# Minibinder design review: Testis-expressed sequence 11

The target was Testis-expressed sequence 11 from *Pelobates cultripes*.

Target sequence: MMSDACLLSYKLSLFCTCDRLILVAQKSCLLMAAAVDMDRAREATDHSEQVELLTKSLNHIQLCQEIWRVLQSTGDFSQDPTEVLLLLYEFEIRAKLNDPRLETVVEAVWELPMLNLKTLETIAHLSMEAPAYYPTICKRALQGALSLHKKQDPMDITRFR

Starting binder sequence: GPDEFAKILAEVYKDNPDSDPEEIFREAFKKFLINNGYSEEEAEEFADKYSKEFKKEMKYLLA

The two are predicted to dock like this:
């Protein structure tokens, strides 16, 4: 076991000098800040305040996407859920704002290499709950979920999570 | 920009060099929220809410 002084020195060296650790910290901060903005938007009773908070959240998501692109260039992040999370946050925000750029987000979701049932169910639910109501997106997500279920062997349903 | 949090993180580390990395992150996150329009009370509340995420991220990177 390293001494306490050695362990502390090691942690500080990694934290302060490793560009990758700083980038992960920035990504985590921005994603959590976007979640905070969303929590406050859900509590807002004034429409103007809700739009302001959703816009603030979207700005944090966009900055997080910039950091994420840089992070991806530093290593293999194929198992990291960050890309899916960023797309789902952006989808929710743009759906609530009735933003026409929502369709661009939908296309990005469909191009995900590991699109799963939970992601499609989330898109379907958010599409139905949005103030503008997006039945075409909901139908597409449900049809995608059905197609994905058939590929995963319907007889193996007990392994679906 | 995106450099704002990195700057805050460096300042918190400079002021608290003996603190665990997760506590440095927590303090930096609170300051980031305050700079972005939240009260100290709100920032503390949200830092408590996301305390598991600070540990999860640091465990992933350092374990």

All structures were modelled, and their effects on binding were predicted rather than measured.

## Design 1

For Phe25→Leu/Leu61→Val, predicted affinity declined sharply from the starting design. Binder Phe25 had rested against target Ala25, Ser28, Cys29 and Met32, and binder Leu61 against target Leu21 and Val24. The variant could not be placed reliably, perhaps because the smaller side chains underfilled these mostly nonpolar patches.

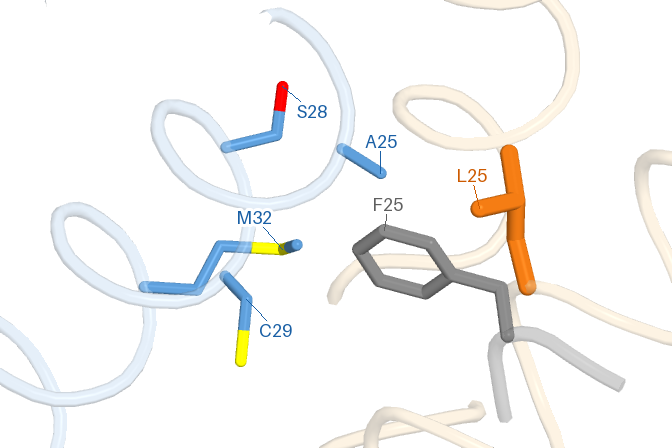
Phe25→Leu near target Ala25, Ser28, Cys29 and Met32, with the old side chain gray, the new one orange and target residues blue. Throughout, dashed lines are the polar contacts of just the one model drawn; only those that persist from model to model count as bonds in the text.

## Design 2

Tyr13→Asp/Asp20→Ile was predicted to be strongly destabilizing for binding, and gave no dependable pose. Binder Tyr13 had touched target Leu12, a hydrophobic neighbour likely to suit a carboxylate poorly. Binder Asp20, in a loop, had no consistent target partner.

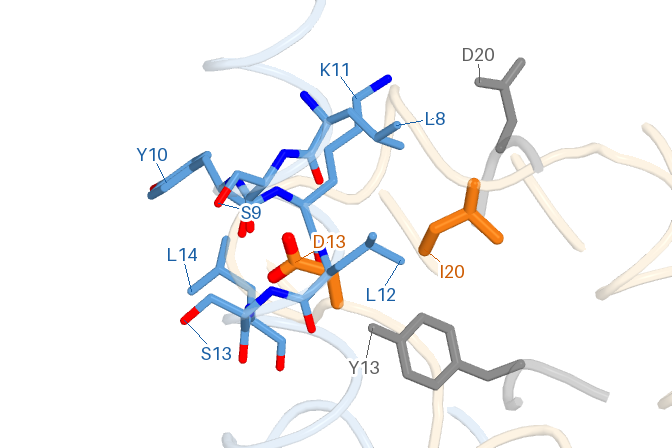
Tyr13→Asp/Asp20→Ile laid onto the earlier pose, beside target Leu8 through Leu14.

## Design 3

Under Leu9→Lys/Phe29→Glu/Leu61→Phe, computed affinity fell steeply and the binder's placement became uncertain. Binder Leu9 had met target Phe15, while binder Phe29 covered target Cys29, Met32 and Ala33. Burying charges there was probably costly, although the larger ring near target Leu21 and Val24 was not tested alone.

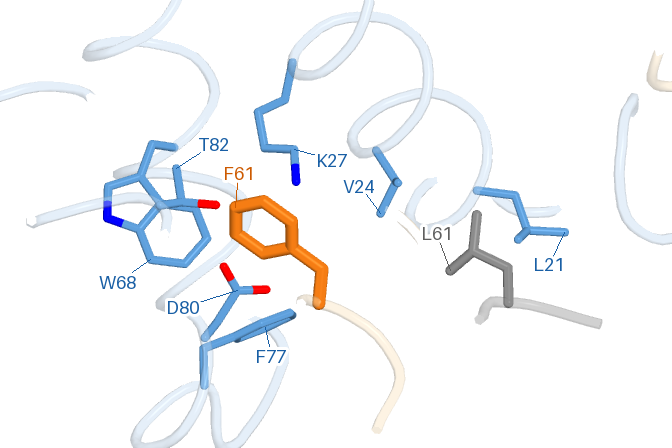
Leu61→Phe laid onto the earlier pose, near target Leu21, Val24 and Phe77.

## Design 4

Once the binder acquired Pro2→Met/Leu33→Ile/Leu61→Phe, the modelled complex was about as stable as before. Binder Met2 kept the backbone hydrogen bond to target Gln26, Ile33 lost target Val36, and Phe61 traded target Leu21 for Phe77. The edits may have been tolerated or offset one another. The starting design remained the best so far.

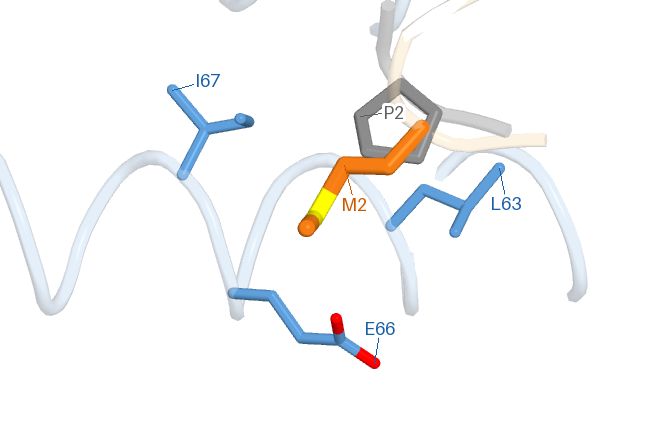
Pro2→Met beside target Leu63, Glu66 and Ile67.

## Design 5

The Ile8→Leu/Asn36→Glu/Leu61→Ser variant showed stronger predicted binding and became the best design so far. On binder helix 2, Glu36 kept the backbone hydrogen bond to target Lys56 and added a hydrogen bond to target His60, plausibly a good partner for a carboxylate. Binder Ser61 retained only target Val24, and binder Leu8 made no lasting contact. No edit could be credited individually.

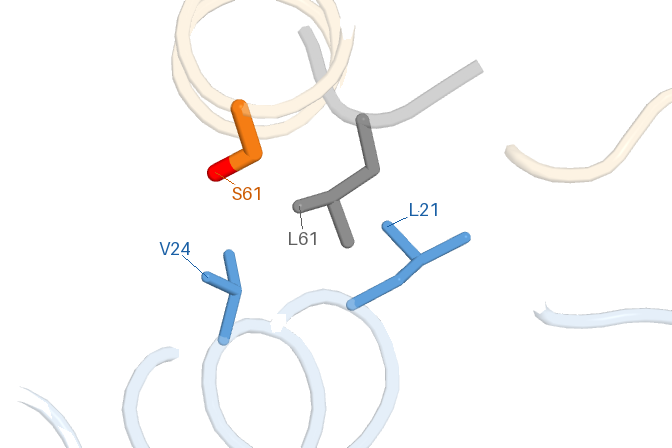
Leu61→Ser beside target Leu21 and Val24.

## Design 6

With Glu36→Lys/Phe46→Leu/Phe54→Met, the binder was expected to bind far less tightly than design 5. No trustworthy pose emerged, but target Lys56 may have repelled the new lysine. Binder helix 3 also lost the Phe46 ring from target Val36, Asp39 and Arg40, and the Phe54 ring from target Ala25.

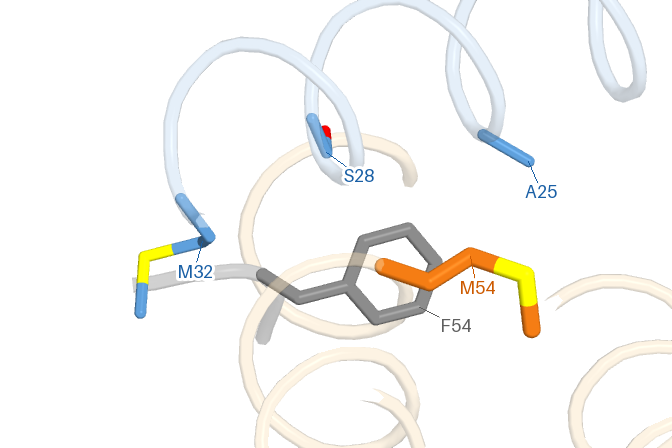
Phe54→Met near target Ala25, Ser28 and Met32.

## Design 7

For Leu9→Met/Ala10→Pro/Tyr13→Trp, predicted affinity declined. Binder Met9 reached target Phe15, and Trp13 exchanged target Lys11 for Leu12 and Cys16, both reasonable hydrophobic matches. However, binder Pro10 lost alanine's contact with target Leu8 and, lacking a backbone amide hydrogen, may have distorted helix 1.

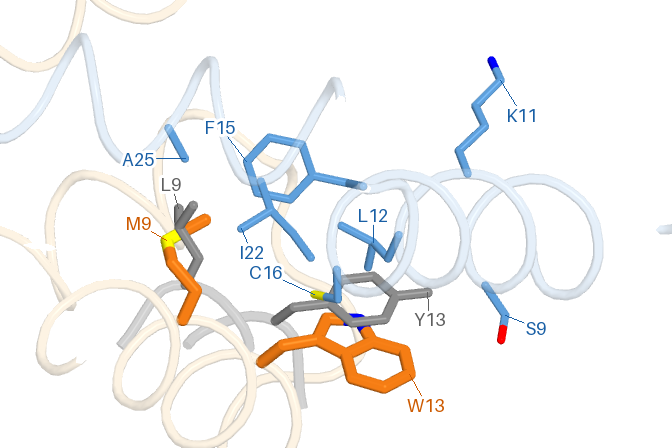
Leu9→Met/Tyr13→Trp near target Lys11, Leu12, Phe15 and Cys16.

## Design 8

Phe46→Tyr/Tyr60→Lys was computed to be stabilizing for binding, and both edits were carried forward with those of design 5. Binder Tyr46 kept target Val36 but lost Asp39 and Arg40, while binder Lys60 gave up glancing contacts with target Phe77 and Gln79. The contacts did not explain the gain.

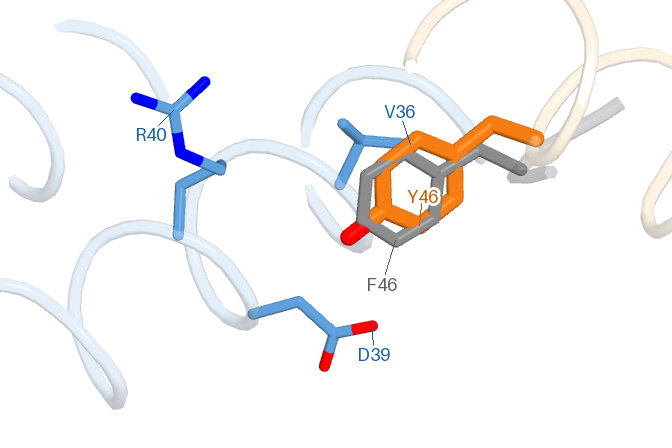
Phe46→Tyr beside target Val36, Asp39 and Arg40.

## Design 9

Under Leu9→Val/Phe29→Ala, predicted affinity dropped far below that of design 8, leaving the pose unresolved. The edits shortened binder side chains that had covered target Phe15, Cys29, Met32 and Ala33. Unlike design 3, they added no charge, suggesting that hydrophobic bulk mattered at one or both positions.

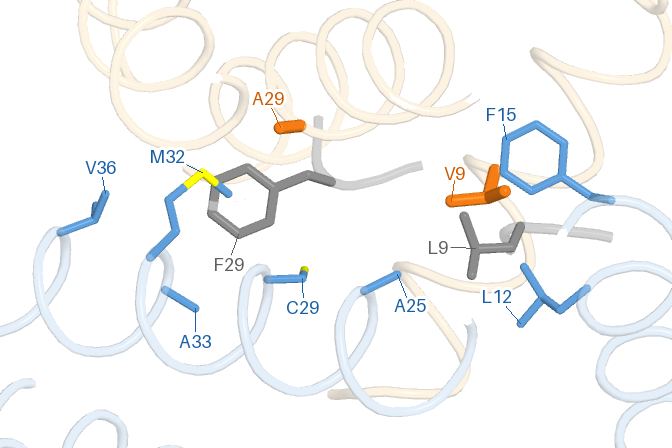
Leu9→Val/Phe29→Ala near target Phe15, Cys29, Met32 and Ala33.

## Design 10

After Ile24→Val/Tyr38→Lys/Glu57→Arg, the modelled complex was much less stable and its geometry uncertain. Binder Tyr38 had lain against target Val36 and Arg40 and hydrogen-bonded to target Asp37. Binder Glu57 had formed a salt bridge with target Lys27, though close to target Asp80. The target's basic residues may have repelled the new positive charges. Binder Ile24 had no persistent contact.

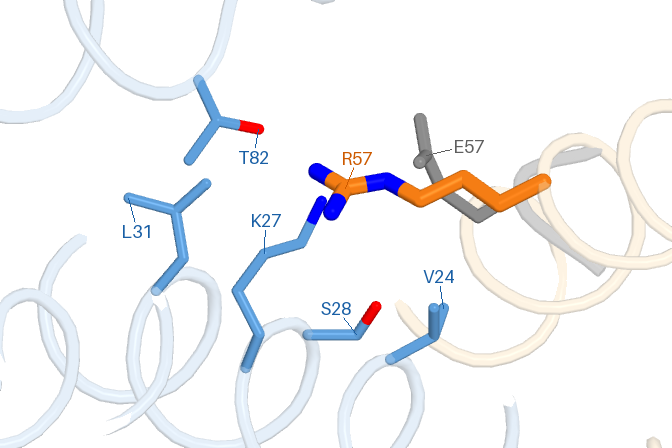
Glu57→Arg laid onto the earlier pose, near target Lys27, Ser28 and Leu31.

## Design 11

The Pro2→Leu/Pro21→Trp/Phe54→Trp variant showed much weaker predicted binding than the best design so far. Binder Leu2 lost target Leu30, and Trp21 reached target Leu12. Binder Trp54 spread across target Ala25, Ser28, Cys29 and Met32, while binder Phe25 lost target Ser28 and Met32. The bulky indole may therefore have displaced existing packing.

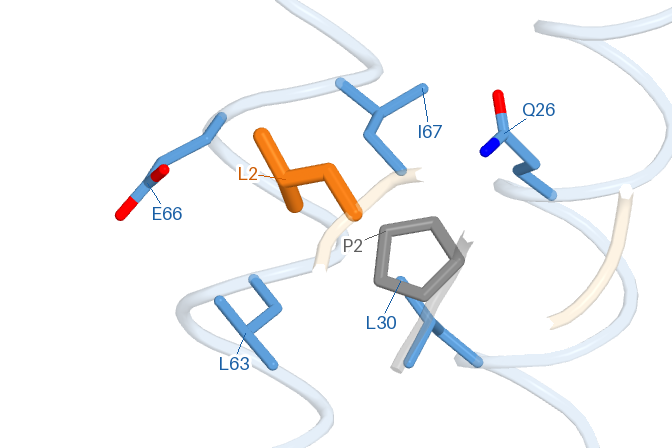
Pro2→Leu near target Gln26, Leu30, Leu63 and Ile67.

## Design 12

With Phe32→Gln/Glu53→Asp, the binder was expected to bind far less tightly. Binder Phe32 had covered target Cys29 and Ala33, whereas glutamine only grazed that cysteine. The shorter binder Asp53 scarcely reached target Met32. Lost nonpolar packing apparently outweighed a salt bridge gained between binder Lys49 and target Asp39.

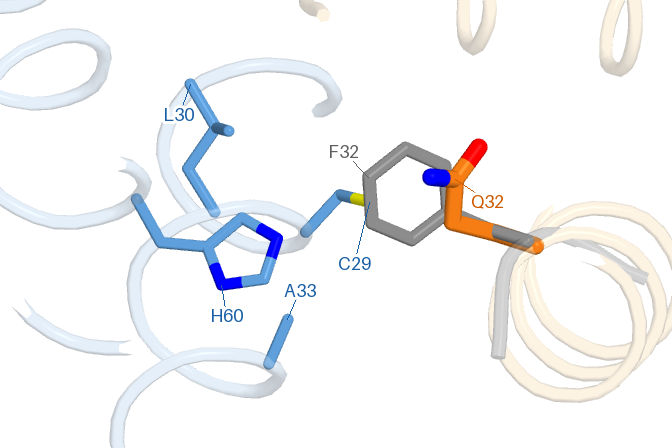
Phe32→Gln near target Cys29, Ala33 and His60.

## Design 13

For Phe5→Leu/Glu53→Ala, computed affinity declined sharply, with no reliable placement. Binder Phe5 had sat over target Ala25 and Cys29, small residues that probably left room for a ring. Alanine presumably also fell short of target Met32, which binder Glu53 had touched.

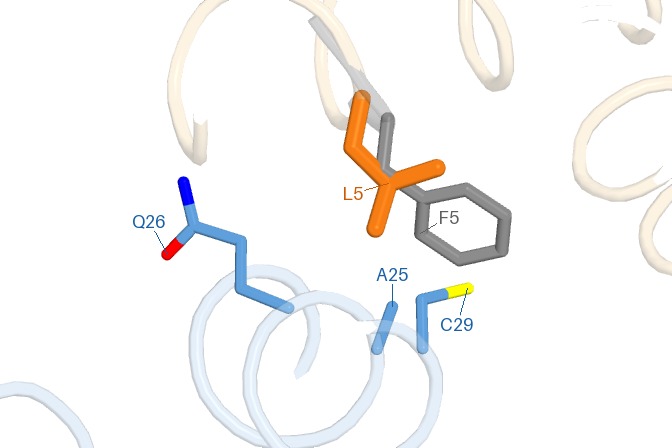
Phe5→Leu beside target Ala25, Gln26 and Cys29.

## Design 14

Phe32→Leu/Glu36→Val was predicted to be strongly destabilizing for binding, and no convincing pose was found. Valine could reproduce neither binder Glu36's salt bridge to target Lys56 nor its hydrogen bond to target His60. As in design 12, removing the ring from target Cys29 and Ala33 may have contributed.

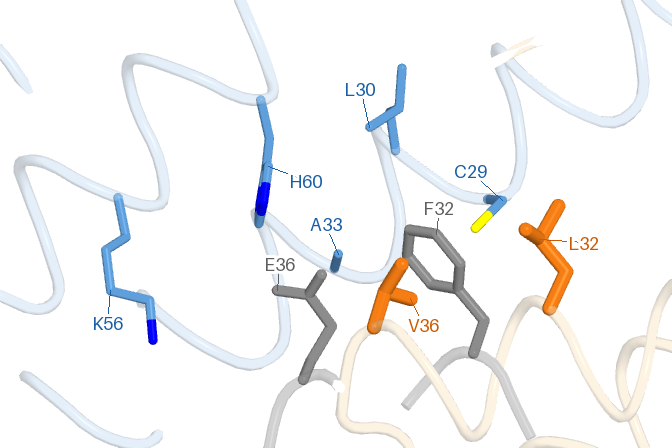
Phe32→Leu/Glu36→Val near target Cys29, Ala33, Lys56 and His60.

## Design 15

Under Phe54→Leu/Glu57→His/Met58→Phe, predicted affinity rose above that of design 8, and the edits were kept. The pose shifted. Where binder Met58 had touched target Leu21, Phe58 nestled among target Leu8, Leu12, Phe15, Val24 and Ala25, with a backbone hydrogen bond to target Ser28.

Binder Leu54 moved from target Ala25 to Ser28, Cys29 and Met32. Binder His57 gave up the salt bridge to target Lys27 but removed a like-charge pairing with target Asp80, and met target Leu31 and Met32. Broader hydrophobic burial plausibly explained the combined gain.

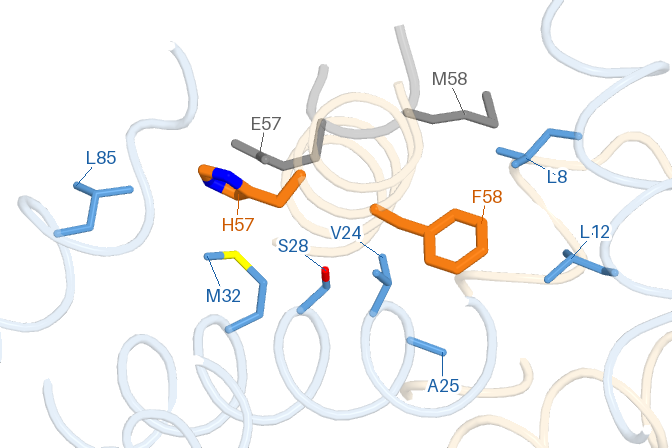
Glu57→His/Met58→Phe near target Leu8, Leu12, Val24 and Met32, with the old binder laid onto the new pose.

## Design 16

Once the binder acquired Phe5→Met/Leu9→Ile/His57→Glu, the complex was predicted to be far less stable than with design 15, and its arrangement was uncertain. Binder helix 1 lost its ring over target Ala25 and Cys29 and changed shape against target Leu12 and Phe15. Glutamate, accommodated at binder position 57 earlier, may have suited the shifted position beside target Leu31 and Met32 poorly.

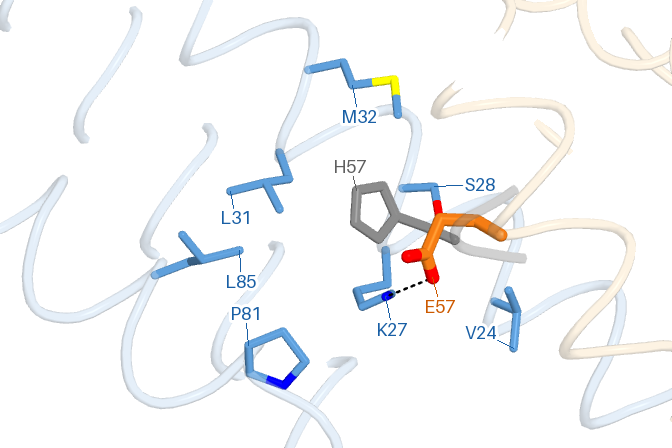
His57→Glu near target Lys27, Leu31 and Met32.

## Final design and what the predictions favored

Design 15 was the best overall, with far stronger predicted binding than the start and a confidently modelled interface. It carried Ile8→Leu/Asn36→Glu/Phe46→Tyr/Phe54→Leu/Glu57→His/Met58→Phe/Tyr60→Lys/Leu61→Ser.

Final binder sequence: GPDEFAKLLAEVYKDNPDSDPEEIFREAFKKFLINEGYSEEEAEEYADKYSKELKKHFKKSLA

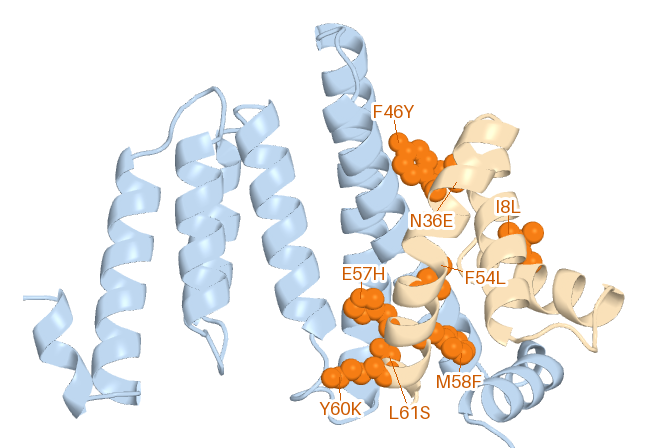
The final complex, with the target pale blue, the binder pale orange and side chains changed from the start as orange spheres.

Because edits always came in groups, preferences at single positions remained inferences. The predictions favored a hydrophobic centre, with binder Phe5, Phe29, Phe32 and Leu54 around target Cys29, binder Leu9 and Phe58 against target Leu12 and Phe15, and binder His57 beside target Leu31 and Met32.

Around it, they favored complementary polar groups: binder Glu36 by target Lys56 and His60, binder Tyr38 and Tyr46 along the target's Val36 to Arg40 stretch, and binder Ser61 hydrogen-bonding to target Lys27 and Asp80. The unedited binder Glu42 and Lys49 formed salt bridges with target Arg40 and Asp39, respectively.

The predictions disfavored designs that shrank the rings at binder positions 5, 25, 29 or 32, put charges on nonpolar patches, placed like charges together or introduced proline into helix 1. Extra bulk looked most useful where it filled a hydrophobic site, as binder Phe58 did, whereas every design that added tryptophan was predicted to bind more weakly.